Mutating a minibinder against a DUF971 domain-containing protein

The target was a DUF971 domain-containing protein from Ilumatobacter sp.

Target sequence: MTDPRGAVPQVVDIELDRASELRVSYDDGVVCTFPLLPLRLACPCATCRSRREADQLPYGGDSVTADGAELQGNWGISITWSDGHSTGIYPWTHLRSWWDSGLD

Starting binder sequence: QSFALEFYFRADISRREMKRRFERFAREFGFRIPGERIRPRAELNIYQLVARRIELYVAIRHLGGGRYRVRIASPAQAHLLYAD

Structure prediction before any mutation:
Amino acid sequence: MTDPRGAVPQVVDIELDRASELRVSYDDGVVCTFPLLPLRLACPCATCRSRREADQLPYGGDSVTADGAELQGNWGISITWSDGHSTGIYPWTHLRSWWDSGLD
Amino acid sequence: QSFALEFYFRADISRREMKRRFERFAREFGFRIPGERIRPRAELNIYQLVARRIELYVAIRHLGGGRYRVRIASPAQAHLLYAD
Repeated sequence: MTDPRGAVPQVVDIELDRASELRVSYDDGVVCTFPLLPLRLACPCATCRSRREADQLPYGGDSVTADGAELQGNWGISITWSDGHSTGIYPWTHLRSWWDSGLD
Repeated sequence: QSFALEFYFRADISRREMKRRFERFAREFGFRIPGERIRPRAELNIYQLVARRIELYVAIRHLGGGRYRVRIASPAQAHLLYAD
């Protein structure tokens, strides 16, 4: 029934708790909540992708916090992590697909 | 105590640079920033600032043309920061 390509949901609200989670609200009414450690481990930058492809963790700690976040145009967000990592840009479409697939 | 303040200013700097300068300034004055909220279409950023016995919220909205609106509120008045 839907046309996902022609009606890509837009982000209307972003809430960052720098100790726990990123919450992203889309204009179709879906609210996605991403705990920070899974989000850090899913970083889409080239280095982190290469580590996952080599069956290595991109980050070895058992917890992580965010030092801040910046919008990347209209299409994504970057996060500065407490481990110093900041090179990944999370597209809103990537975050939404991940949420829709159940995160786990 | 309950309070809310509003003022406007002009600074010919981008939203990204404004965010960086504001966060640096807040931290230099001893505030932590445990949270923030962003309304992209409204060009609005709302920051939670916490120090010792002080908690306040600061909302910075870019109005275009280098103009900015700032609202500052206690927790009791923070709901006002979301009003257009």

All structures and binding outcomes described here were computed by a predictive model, not measured.

The first mutant carried P34I, in a binder loop where the proline's backbone hydrogen-bonded to that of target R18. The mutation was predicted to be neutral, and the starting design remained the reference. Isoleucine kept the backbone bond, which probably did not depend on the proline ring. Elsewhere, binder R27 moved away from target R18 and lost its hydrogen bond to the backbone of target D67.

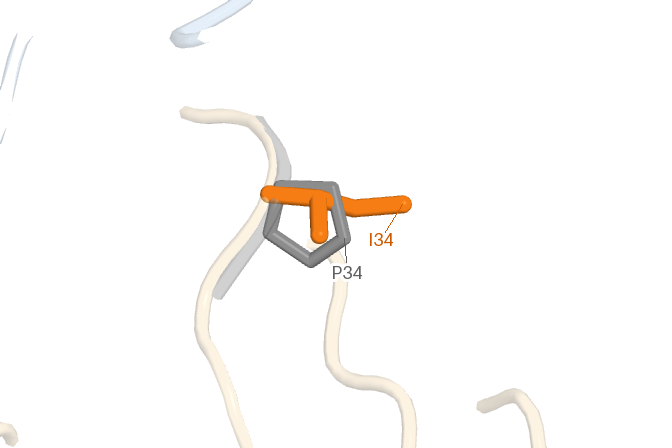
P34I, with the old side chain in gray and the new one in orange; target residues, otherwise blue, are too distant to appear. Here and below, any dashes link polar atoms that lie close in one sampled model; some don't hold up in repeat predictions, and the text doesn't count them.

R37Y altered the binder's second strand, where the arginine lay against target D13 and E15 and formed a salt bridge with D13. It was predicted to be neutral and was not kept. Tyrosine rested on the same two residues and hydrogen-bonded to D13, perhaps making up for the missing charge. Binder R39 no longer packed against target D13, nor binder P40 against target V12, and binder R41 lost its salt bridge to target D27.

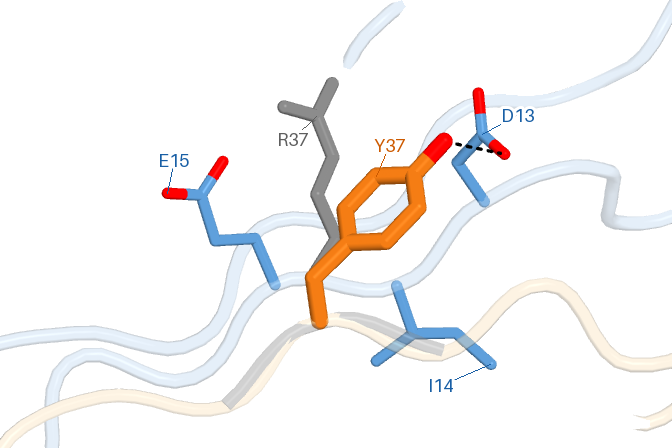
R37Y beside target D13, I14 and E15.

G35S added a small side chain to the same strand, at a glycine that only grazed target L16. This mutation was predicted to be beneficial, and the mutant became the reference. Serine made only glancing contact with target L16 and D17, too little to explain the gain. Being less flexible than glycine, it may have steadied the strand.

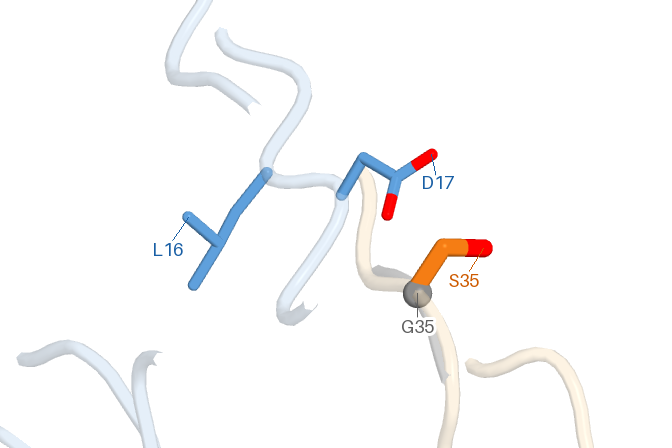
G35S with target L16 and D17.

On the S35 background, I60V shortened a residue in the binder's fourth strand that had no consistent contact with the target. The predicted effect was neutral, so I60 stayed. Valine did not engage the target either, and the fold apparently tolerated the loss of a methyl group.

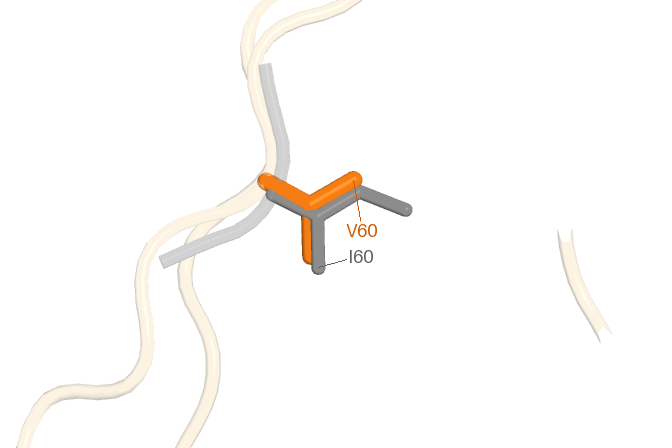
I60V, with no target residue near enough to draw.

R27E reversed a charge in the binder's first helix. The arginine had hydrogen-bonded to the backbone of target D67 while sitting near the similarly charged target R18. The reversal was predicted to be neutral and was set aside. Glutamate only brushed R18, and the salt bridge from binder R41 to target D27 disappeared. Any relief from repulsion may have been offset by the lost bonds.

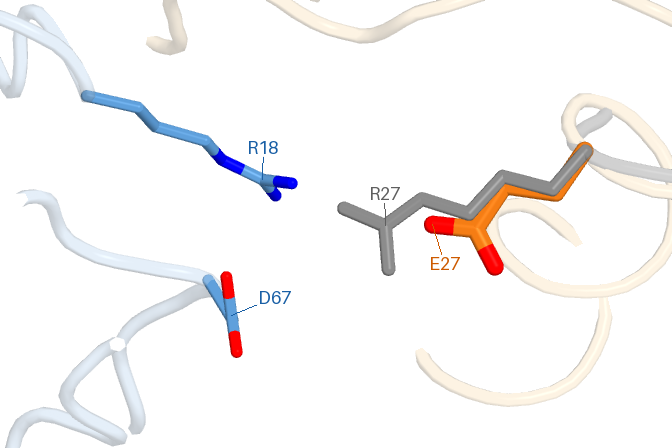
R27E with target R18 and D67.

P34R returned to the loop proline whose backbone paired with target R18. It was predicted to be neutral, leaving the reference unchanged. Arginine preserved the backbone bond and added a salt bridge to target D17, while binder R27 lost its bond to target D67. Surface salt bridges often gain little over contact with water, which may have been the case here.

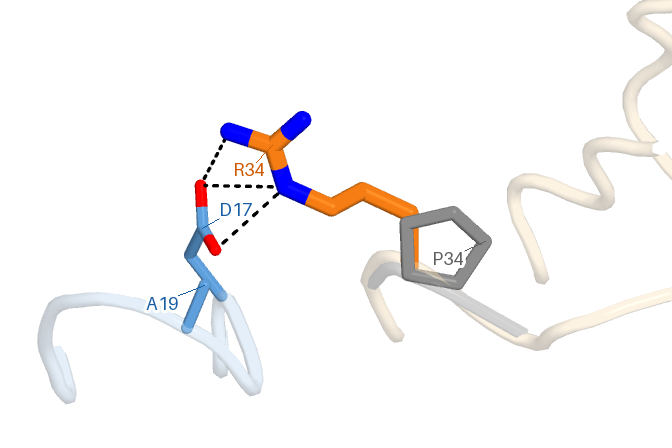
P34R near target D17 and A19.

I38V trimmed a second-strand residue that shared a backbone hydrogen bond with target I14 and nestled against target I14 and L71. The prediction was neutral, and isoleucine was retained. Valine held both interactions with I14 but no longer reached L71, suggesting that a smaller branched hydrophobic side chain was sufficient.

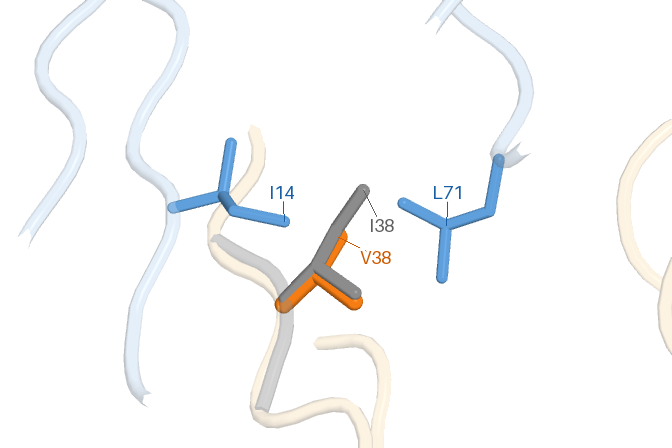
I38V with target I14 and L71.

In the first helix, R16M replaced an arginine that lay along target E70 and formed a salt bridge with it. The mutation was predicted to be neutral and was not carried forward. Methionine touched target E70 and L71 only lightly, so the salt bridge appeared dispensable.

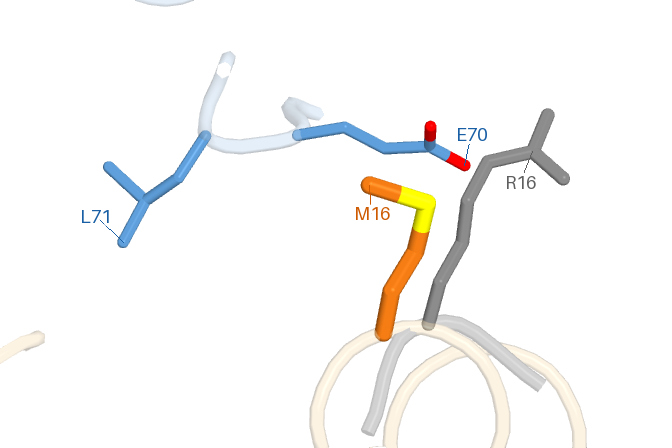
R16M beside target E70 and L71.

A83Q changed a loop residue near the binder's C terminus that made no lasting contact with the target. Its effect was predicted to be neutral, and the reference stood. Glutamine made no such contact either, presumably because the position lay outside the interface.

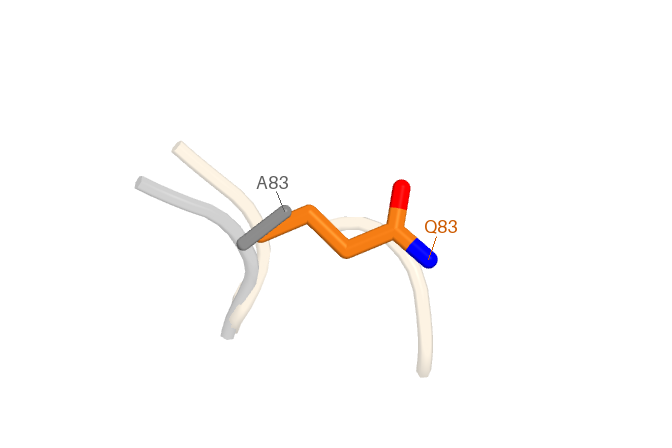
A83Q, with no target residue within drawing distance.

P34L put leucine at the loop position bonded to the backbone of target R18. This was predicted to be neutral, and proline stayed. The backbone bond persisted, while binder K19 moved away from target R18 and binder R27 let go of target D67. With isoleucine, arginine and leucine all tolerated, position 34 seemed to contribute mainly through its backbone.

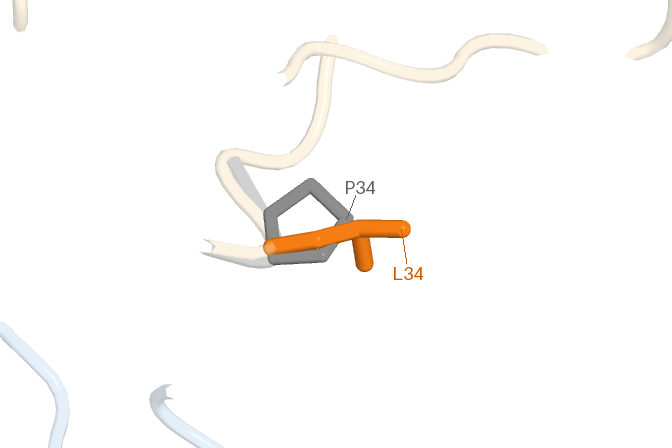
P34L, with no target residue close enough to show.

The next mutant combined R16Y, I33G and E36A. In the reference, binder R16 formed a salt bridge with target E70, and binder I33, in the loop, leaned on target R18. Binder E36, in the second strand, paired with the backbone of target L16 and formed a salt bridge with target R18. The combination was predicted to be strongly deleterious and was discarded. The binder could not be placed reliably on the target, so no new contacts could be read. Removing both a hydrophobic neighbor and a charge partner of target R18 was a plausible cause, as was a looser loop, but no single mutation could be blamed.

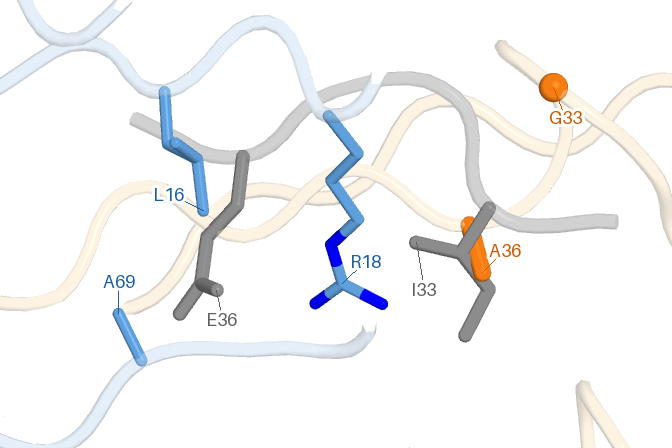
E36A and I33G laid onto the reference's pose, with target L16, R18 and A69.

R16H changed only the helix arginine that paired with target E70. The substitution was predicted to be neutral and was not adopted. Like methionine, histidine merely skimmed target E70 and L71. Loss of this salt bridge alone was therefore unlikely to explain the triple mutant, although tyrosine could have brought problems of its own.

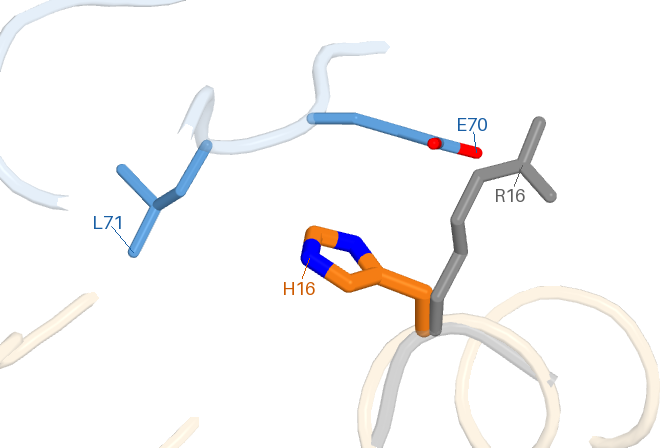
R16H with target E70 and L71.

E36D shortened the acidic strand residue that bonded to the backbone of target L16 and paired with the charge of target R18. It was predicted to be beneficial, and D36 joined S35 in the reference. Aspartate made the same interactions, so the contacts did not account for the improvement. Its shorter side chain may have held the salt bridge with less loss of freedom.

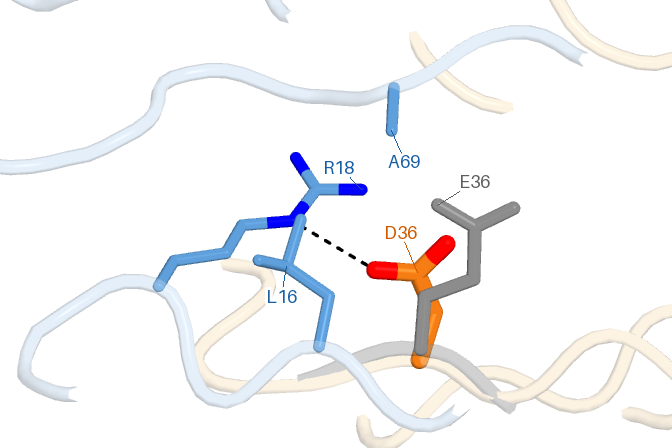
E36D among target L16, R18 and A69.

K19Q, I46V and A59G were then made together. Binder K19, in the first helix, sat near the positive charge of target R18, whereas binder I46 and A59, in the third and fourth strands, had no stable target contacts. The set was predicted to be beneficial, and all three entered the reference. Glutamine hydrogen-bonded to the backbone of target A69, as lysine had in the starting design, and binder R20 now settled against target E70. V46 and G59 remained out of contact. Making that hydrogen bond without repelling R18 may have helped, but the mutations were not tested separately.

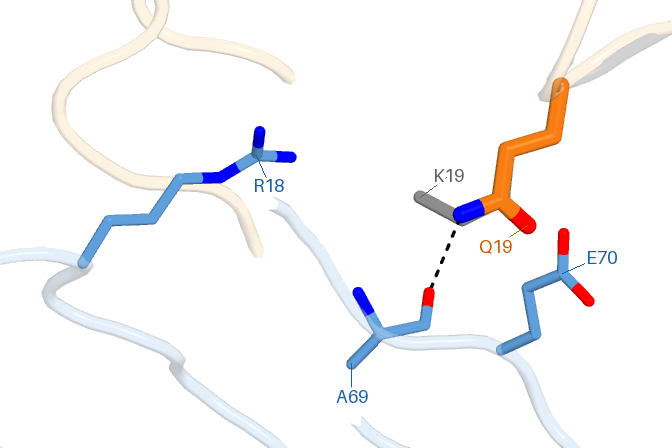
K19Q with target R18, A69 and E70.

D36Q removed the charge from the aspartate that formed a salt bridge with target R18 and a backbone bond with target L16. The outcome was predicted to be neutral, so D36 was kept. Glutamine retained the backbone pairing and hydrogen-bonded to target R18 and the backbone of target A69. These bonds probably stood in for the salt bridge, implying that a negative charge was not essential here.

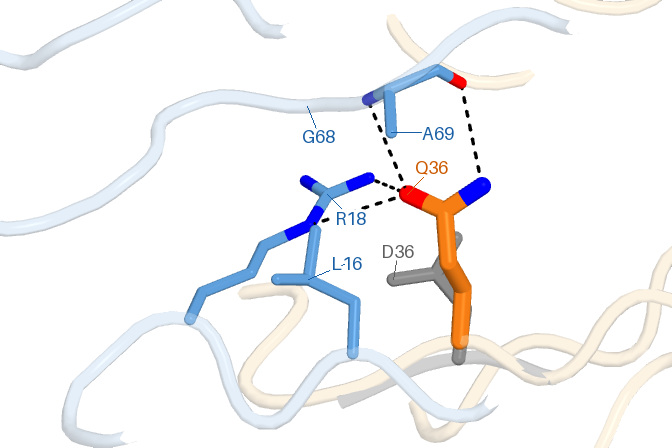
D36Q with target L16, R18, G68 and A69.

P40A replaced the loop proline just after the second strand, whose ring rested on target V12 and I14. The mutation was predicted to be strongly deleterious and was rejected. Alanine gained a backbone hydrogen bond to V12 but gave up the hydrophobic packing, and binder R37 lost a salt bridge it had by then formed with target E15. Since the V12 contact had been lost harmlessly in R37Y, the packing on I14 or the rigidity of proline may have mattered more.

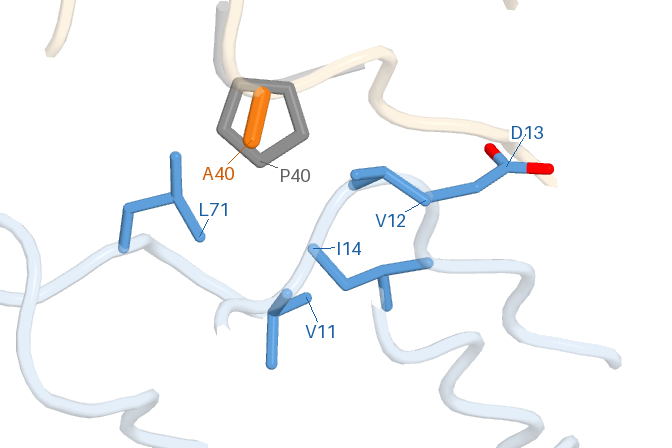
P40A with target V11, V12, D13, I14 and L71.

The best design overall carried K19Q, G35S, E36D, I46V and A59G. It was predicted to be a large improvement on the start, and its interface was modelled with confidence.

Final binder sequence: QSFALEFYFRADISRREMQRRFERFAREFGFRIPSDRIRPRAELNVYQLVARRIELYVGIRHLGGGRYRVRIASPAQAHLLYAD

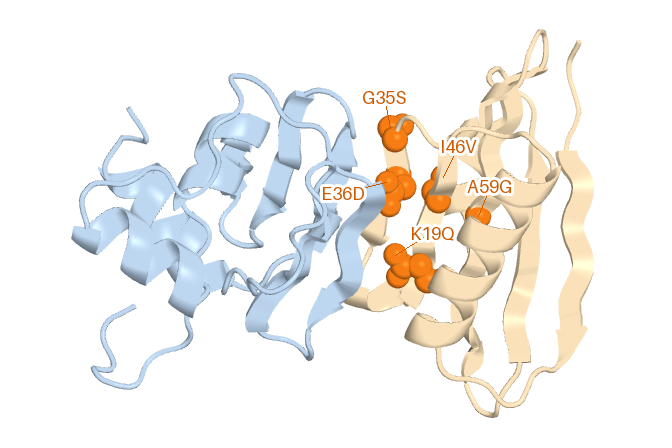
The final complex, with the target in pale blue, the binder in pale orange and the side chains that differ from the start as orange spheres.

For this target, the predictions favored a binder that paired its backbone with target R18, L16 and I14 through positions 34, 36 and 38. Binder position 34 accepted varied side chains, and 35 did better with serine than glycine. The hydrophobic patch of target V12, I14 and L71 suited isoleucine or valine at binder position 38 and proline at 40. Binder R37 and R39 complemented the acidic stretch at target D13 and E15, although tyrosine also served at 37.

Around target R18, the favored design had hydrophobic I33, acidic E23 and a polar partner at binder position 36, where aspartate outperformed glutamate and glutamine matched aspartate. In the binder's helix, uncharged Q19 was part of a beneficial set, and R16 and R20 paired with target E70, with R16 being replaceable. Single changes away from the interface made no clear difference. The predictions argued most strongly against trading binder P40 for alanine, and against stripping the side chains from binder positions 33 and 36 while placing tyrosine at 16.